Client: What is the target, and where does the nanobody sit on it?

Consultant: It is an LpdD-like chaperone-like domain-containing protein from Lactobacillaceae. The site is a largely helical surface with adjoining loops and strands. Every structure and outcome here is a computed prediction, untested by experiment.

Client: The target sequence is: MQSDHDFAVSQAGYTISAALFRIGPDVLIVVTGGDHPHVGDVTTKSQHAPRQTVKFPSHDGRDHKDNFLSDRLADTVSSQVGGSLTVLAGVHIDGITQAQIKASAEMIDRLADQINQWLAAHPAHINPPTYYDQNHHPE

The starting nanobody is: QLQLVESGGGLVQAGGSMRLSCAASGFTDDMVMGWHRQAPGKQRELVAKIFVELTNYDDSVKGRFTISRDNTKNTVYLQMNSLKVEDTAVYYCAAWPLFSEDEPDYWGQGTQVTVSS

In silico complex, binder last:
Amino acid sequence: MQSDHDFAVSQAGYTISAALFRIGPDVLIVVTGGDHPHVGDVTTKSQHAPRQTVKFPSHDGRDHKDNFLSDRLADTVSSQVGGSLTVLAGVHIDGITQAQIKASAEMIDRLADQINQWLAAHPAHINPPTYYDQNHHPE
Amino acid sequence: QLQLVESGGGLVQAGGSMRLSCAASGFTDDMVMGWHRQAPGKQRELVAKIFVELTNYDDSVKGRFTISRDNTKNTVYLQMNSLKVEDTAVYYCAAWPLFSEDEPDYWGQGTQVTVSS
Repeated sequence: MQSDHDFAVSQAGYTISAALFRIGPDVLIVVTGGDHPHVGDVTTKSQHAPRQTVKFPSHDGRDHKDNFLSDRLADTVSSQVGGSLTVLAGVHIDGITQAQIKASAEMIDRLADQINQWLAAHPAHINPPTYYDQNHHPE
Repeated sequence: QLQLVESGGGLVQAGGSMRLSCAASGFTDDMVMGWHRQAPGKQRELVAKIFVELTNYDDSVKGRFTISRDNTKNTVYLQMNSLKVEDTAVYYCAAWPLFSEDEPDYWGQGTQVTVSS
């Protein structure tokens, strides 16, 4: 499955990247970056449901994975998504410097702006779903 | 080591305001700081978080609560306005790294907030 568009922001010697997938009316965004790309958390949102976040626990069961990036992107991007929005994120930077910490806040919002601009320029074509009549319910 | 101590909780009337403080000794700038709450019989839930100057809020508190940070005092605040009975909970300060999977989350001991009608 290939992304419909890729985004990247680079500052202070590192890069945060996102791959966006249009899946019918829905959008999936996979955000990675730094030295050890992974999936640490998942944030979901839609026009009719509040944001929900799942964090993957550490091996010892602690909730130590950060969902700030996925939560911020979901809140910032969701107005451009008519269906459901799913944001997976996993960014890890070994030995993060003070310059990189300060840049990270700006980089997150720059990434969100790029995604919003692309979504606004490429609106989804949404076909109505086929509804089952009351005698044929899917289970 | 990073230690988190909450203060400012207590009893308040609905519609009132309260400010919580979290003193963070040993604080580092690479940490996300946040407030969680746990109401009786419910799971602990995130209320607000701050990274550098970026903030994020649970939908139930947007427009009523404000998280802020004073790095000169190593303190994070939660200003709670227009309080509702549903805001009654133990409020916990927490800190965790944004971009590191190997560091533990840090938690304070909690401070009780009770909103009476």

Numbering runs sequentially along each chain, not by an antibody scheme. Each round edits the baseline, the best design so far. What does L98→K/D105→H do in the binder's CDR3?

Consultant: It comes out behind in the prediction. Binder L98 rests against target D66, whereas lysine only grazes target H64, and the nanobody sits differently. Position 105 has no lasting contact either way. Lost leucine packing is a plausible cause, though the edits are not separated. The start remains the baseline.

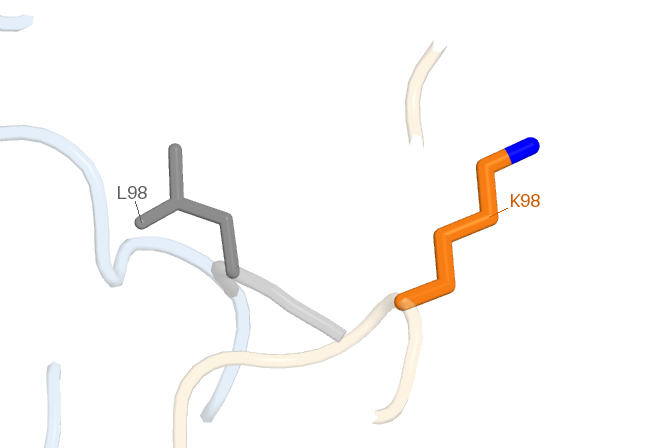
L98→K, with the old binder laid onto the new pose, the old side chain gray and the new orange; target residues, blue in other close-ups, are too distant to appear. Dashes in these pictures mark polar contacts in a single prediction; the discussion ignores those that don't recur across predictions.

Client: What about V52→M/L98→H?

Consultant: This is predicted to weaken binding greatly. In the baseline, CDR2's V52 brushes target A105 and L98 meets target D66. The variant cannot be placed reliably, so there are no new contacts to show whether the longer methionine or the more polar histidine is responsible.

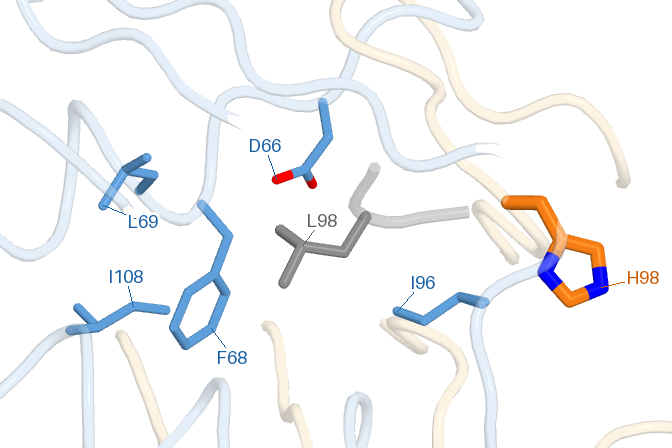
L98→H laid onto the earlier pose, with target D66, F68, L69, I96 and I108.

Client: And D30→Y/W96→K/F99→N?

Consultant: It falls far behind in the prediction, with no dependable pose. Binder D30 lies against target I101, and W96 hydrogen-bonds to target D66. F99 nestles against target V91, I93 and S104 while its backbone bonds to H92 and I93. Small, polar asparagine probably replaces that ring poorly, but any of the edits could contribute.

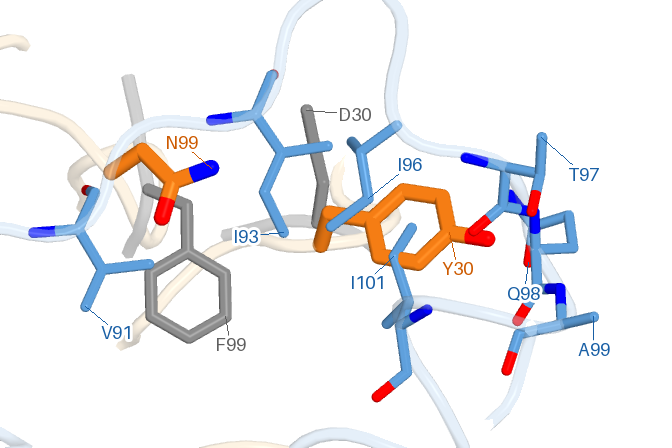
F99→N/D30→Y laid onto the earlier pose, with target residues including V91, I93, I96 and I101.

Client: How does Y57→E/E101→L fare?

Consultant: The modelled interface improves, and both edits enter the baseline. Binder E101 has a salt bridge to target K65 and a hydrogen bond to H38. Leucine gives these up, lying against target H38 and H92 and keeping the backbone bond to H92. Histidine rings can accommodate a nonpolar neighbour, which may offset the loss. Position 57 makes no persistent contact before or after. Elsewhere, binder F27 gains target Q98, I101 and K102, while W96 leaves target D66, so the benefit may be indirect.

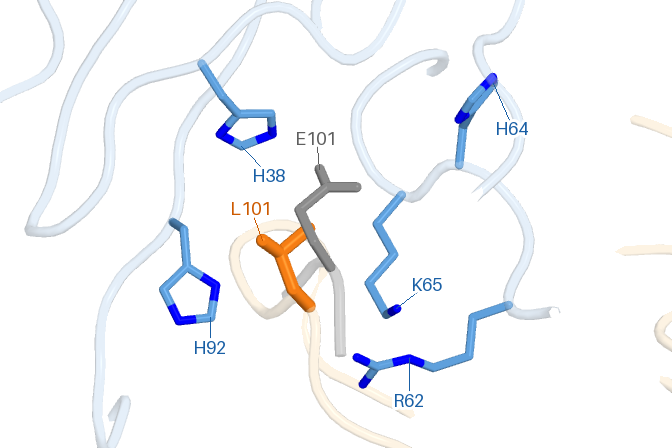
E101→L with target H38, R62, H64, K65 and H92.

Client: What happens with V32→Y/L98→Q?

Consultant: The pair is expected to reduce affinity sharply. Binder V32, in CDR1, and L98 both touch target F68 in this baseline, and the variant has no trustworthy placement. Tyrosine may crowd that aromatic ring, and glutamine may be too polar for it.

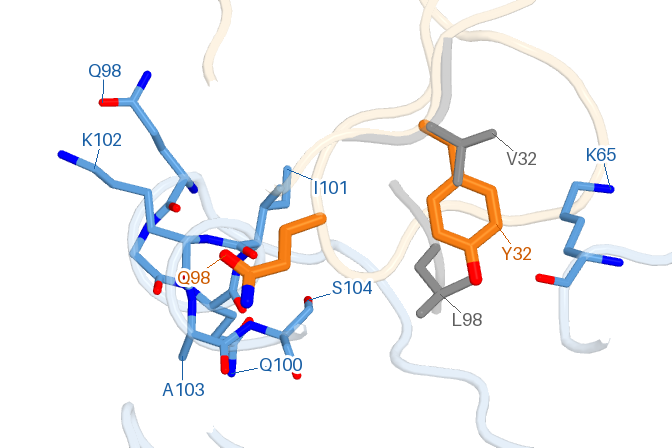
L98→Q/V32→Y laid onto the earlier pose, with target residues including K65, Q98, I101 and S104.

Client: And D30→L/K49→L/V52→N?

Consultant: That is predicted to be very harmful, and no clear pose emerges. Binder D30 contacts target I101 and K102 and hydrogen-bonds to the backbone of A105. Binder K49 bonds to target N67 and leans on F68, while V52 skims target R72 and A105. Leucine side chains cannot make those hydrogen bonds, which may be part of the cost.

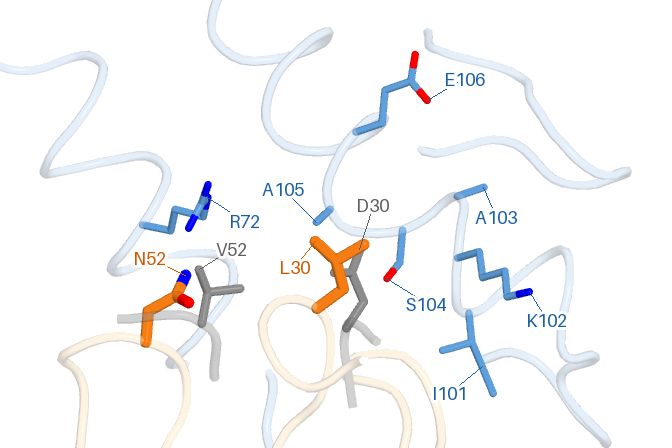
D30→L/V52→N with target residues including R72, I101, K102 and A105.

Client: What comes of D29→Q/L54→W/L101→Q?

Consultant: The modelled interface deteriorates badly. Binder D29 touches target K102, but neutral glutamine lets go. Tryptophan at 54 keeps target F68 and R72 and loses D71. Glutamine at 101 trades packing against target H38 and H92 for an H38 hydrogen bond and contact with H64. Binder D30's bond to target A105 and binder E53's salt bridge to target R72 also vanish, suggesting disruption beyond the edited positions.

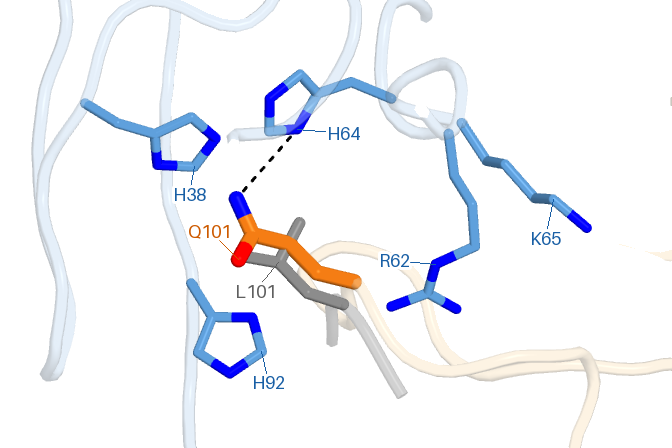
L101→Q with target H38, R62, H64, K65 and H92.

Client: How about P97→Y/L98→M?

Consultant: It comes out far behind in the prediction. Binder P97 fits against target I96 and I101, whereas tyrosine merely grazes K65. Methionine retains leucine's contact with target F68. The nanobody shifts and F27 loses its packing, despite gains such as a salt bridge from binder K49 to target D71. Proline's rigid ring may help shape CDR3.

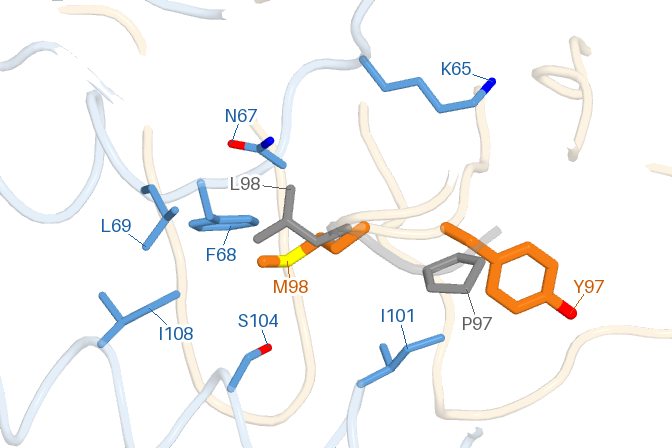
P97→Y/L98→M with target residues including K65, F68, L69 and I101.

Client: What does F51→L do alone?

Consultant: It is predicted to weaken binding substantially. This CDR2 phenylalanine contacts target F68 and A105, while leucine meets F68 and I101 in a different pose. Hydrophobicity alone seems insufficient here, and the broad, flat ring may matter.

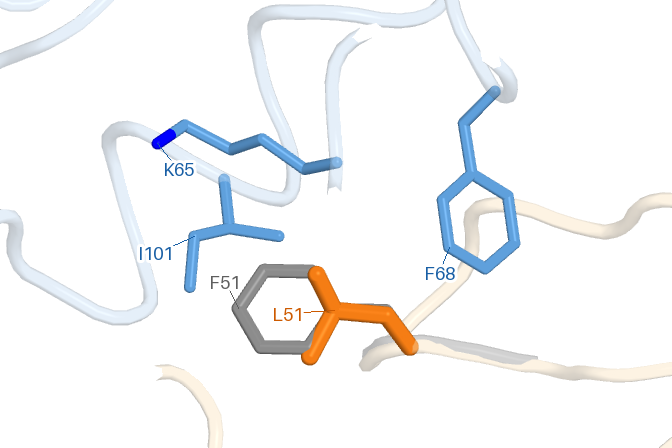
F51→L, old binder laid onto the new pose, with target K65, F68 and I101.

Client: And W96→D/F99→Q/S100→Y?

Consultant: These are expected to reduce affinity severely, leaving no credible pose. Binder W96 rests on target K65, S100 lightly touches target H92, and F99 sits among target Y14, L69, V91, I93, S104 and I108. That mostly nonpolar pocket probably suits glutamine poorly, although its effect is not isolated.

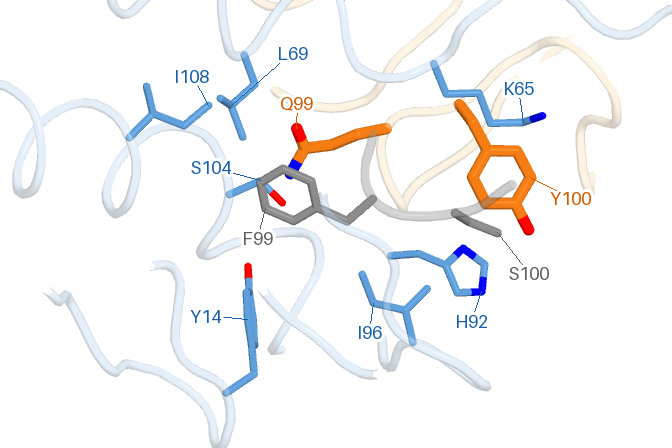
F99→Q/S100→Y laid onto the earlier pose, with target residues including Y14, L69, H92 and I108.

Client: What about F51→Y?

Consultant: It is predicted to be strongly harmful. The pose changes, and the side chain keeps target F68 but exchanges A105 for I101. Tyrosine adds only a hydroxyl, which needs room and a polar partner. Together with the leucine result, this suggests a need for both phenylalanine's shape and its nonpolar tip.

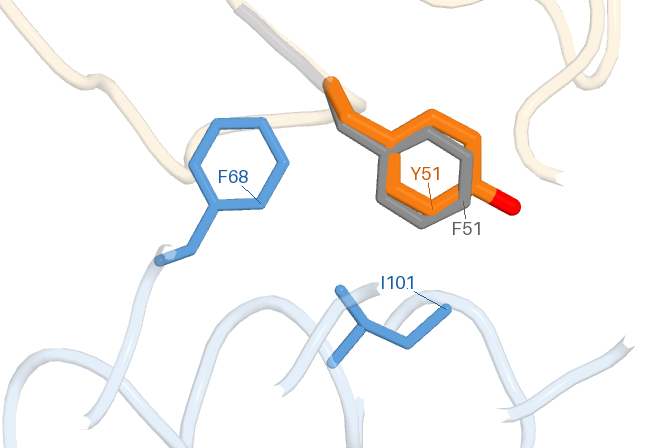
F51→Y, old binder laid onto the new pose, with target F68 and I101.

Client: How does E53→Q/L54→D/L98→W turn out?

Consultant: Far behind in the prediction, without a reliable placement. Binder E53 forms a salt bridge with target R72, L54 lies across target F68, D71 and R72, and L98 also meets F68. Glutamine removes the bridging charge, aspartate might repel D71, and tryptophan might be too bulky. These possibilities cannot be told apart.

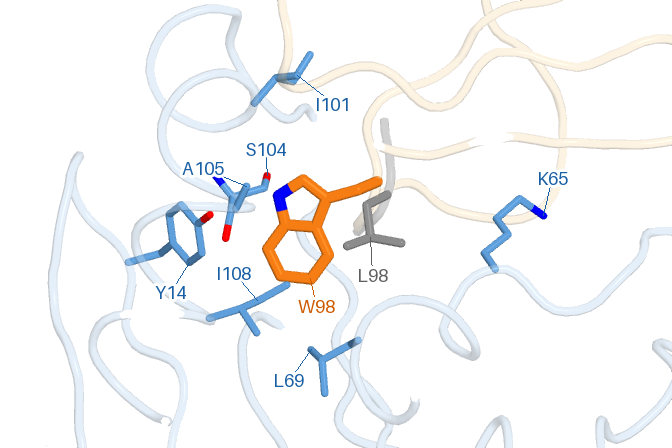
L98→W laid onto the earlier pose, with target residues including Y14, L69, I101 and I108.

Client: And F99→Y/L101→Q?

Consultant: The modelled interface deteriorates. In a different pose, residue 99 leaves its hydrophobic pocket and makes just a backbone hydrogen bond to target H64. Residue 101 loses target H38 and H92, only brushing K55, F56, P57 and H64. The pocket may disfavor a hydroxyl, but the glutamine could also be responsible.

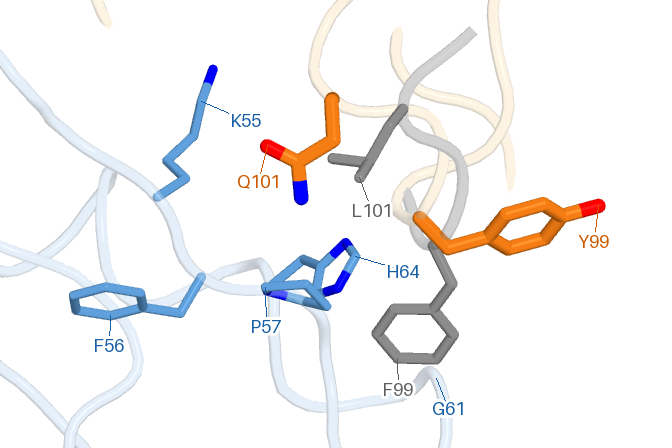
F99→Y/L101→Q, old binder laid onto the new pose, with target K55, F56, P57, G61 and H64.

Client: What does N56→V do?

Consultant: It is predicted to strengthen binding and joins the baseline. This CDR2 asparagine hydrogen-bonds to target K55 and touches F68. Valine gives up the bond but fits against F68, D71 and R72, plausibly matching the ring and the carbon portions of the charged side chains. As the nanobody shifts, its K49 gains a salt bridge to target D71 and its F51 reaches target S104, while F27 loses its packing.

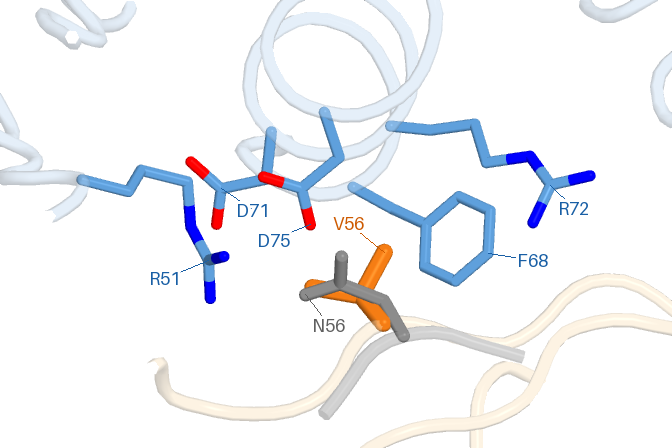
N56→V, old binder laid onto the new pose, with target R51, F68, D71, R72 and D75.

Client: What about L101→D/E103→D?

Consultant: It is predicted to be harmless but no real gain, so the baseline stands. Binder L101 now only skims the target, and aspartate there forms a salt bridge with target K65. Position 103 goes from grazing target R62 to a backbone hydrogen bond with it. These polar contacts may barely repay the cost of shedding water.

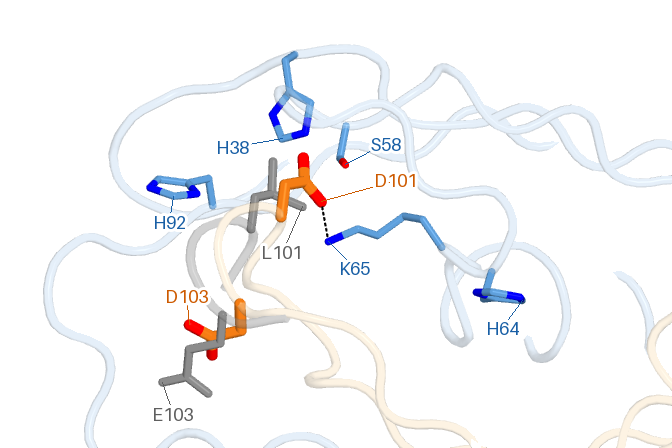
L101→D/E103→D with target H38, S58, H64, K65 and H92.

Client: And D30→Y/V52→L?

Consultant: This is expected to reduce affinity markedly. Binder residue 30 moves from target Q98 and I101 to I101, K102 and A105. Binder V52 sits against target A105, which leucine only brushes. In the shifted pose, binder F27 regains some packing, but K49 loses its bridge to target D71 and F51 loses target S104. The larger side chains may displace CDR2.

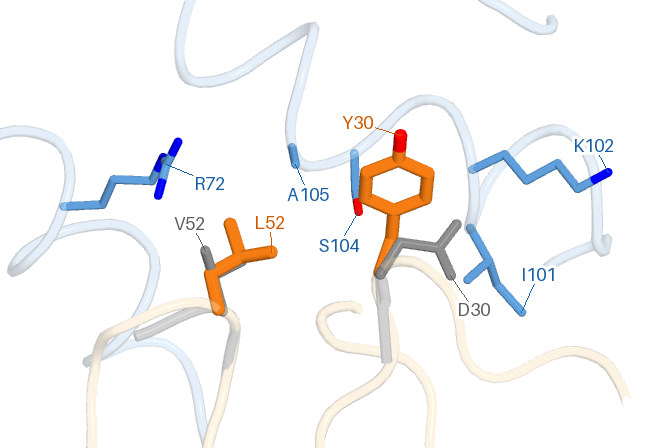
D30→Y/V52→L, old binder laid onto the new pose, with target R72, I101, K102, S104 and A105.

Client: How does V56→T/P104→Y fare?

Consultant: The modelled interface deteriorates greatly. Valine's packing against target F68, D71 and R72 fades to glancing contact with threonine, and binder L54 loses target I108. Tyrosine at 104 engages target R62 more fully than proline, and binder K49 gains a bond to target N67's backbone. Threonine resembles valine in shape, so its polarity is a suspect, as is the loss of proline's rigidity.

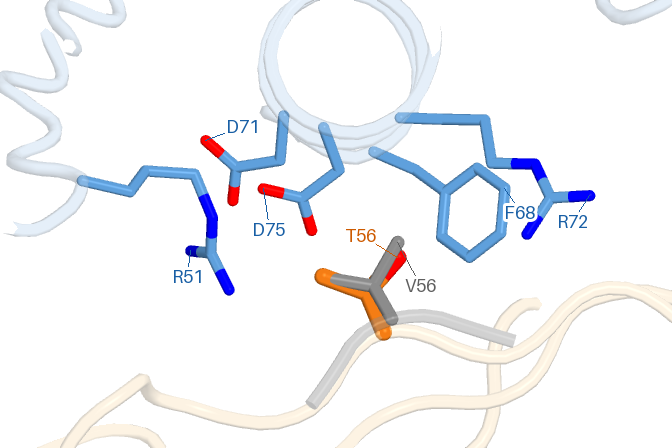
V56→T with target R51, F68, D71, R72 and D75.

Client: What happens with E53→G/L101→S/D105→T?

Consultant: It comes out ahead in the prediction and becomes the baseline. Binder E53 and D105 graze target A105 and H64 respectively, and their replacements hold no lasting contact. Serine at 101, like leucine, only skims the target around R62 and K65. Elsewhere, binder D29 gains a salt bridge to target K102, which D30 now touches too. Binder F51 loses target S104, L54 loses target I108, and F99 loses its backbone bond to target H92. Local contacts do not explain the gain, though smaller side chains may let the loops settle differently.

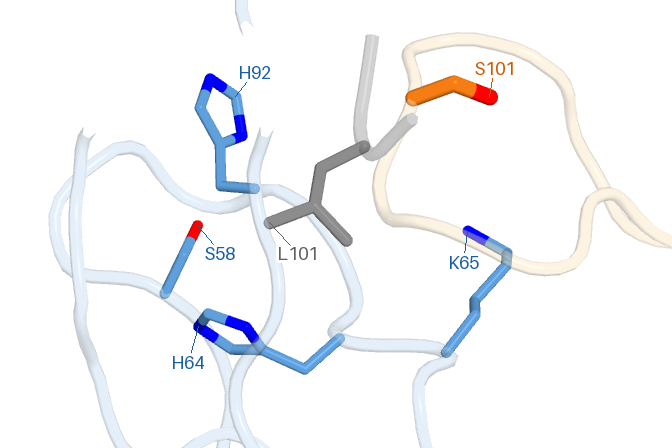
L101→S with target S58, H64, K65 and H92.

Client: Which design is best overall?

Consultant: The one carrying E53→G/N56→V/Y57→E/E101→S/D105→T. It comes out far ahead of the start in the prediction, with a confidently modelled interface. Its sequence is: QLQLVESGGGLVQAGGSMRLSCAASGFTDDMVMGWHRQAPGKQRELVAKIFVGLTVEDDSVKGRFTISRDNTKNTVYLQMNSLKVEDTAVYYCAAWPLFSSDEPTYWGQGTQVTVSS

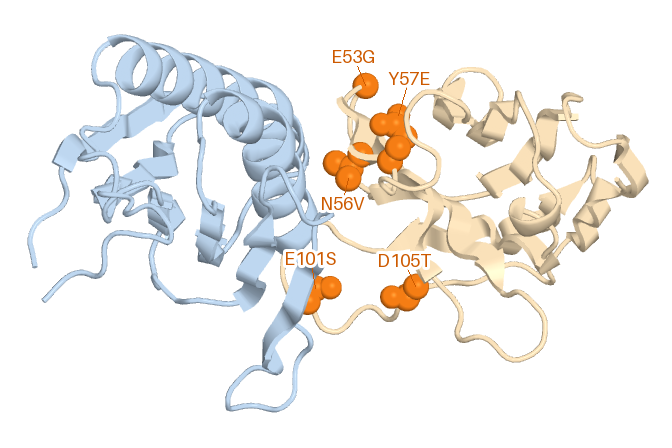
The final complex, target pale blue and binder pale orange, with side chains that differ from the start as orange spheres.

Client: So what does this target want from a binder?

Consultant: The predictions favor a closely fitted nonpolar surface around target F68, supplied by binder F51, L54, V56 and L98. The clearest evidence, from single edits, is for phenylalanine over leucine or tyrosine at 51, and valine over asparagine at 56. Combined edits also suggest keeping binder V52, P97 and F99, the last lying against target L69, V91, I96 and I101.

Complementary charges surround that core in the final model: binder D29 with target K102, K49 with target D71, D102 with target R62, and framework D59 with target K45 and R51. Binder position 101 appears more tolerant. The predictions favor avoiding polar replacements in the hydrophobic core and extra bulk at binder positions 30, 52 and 97.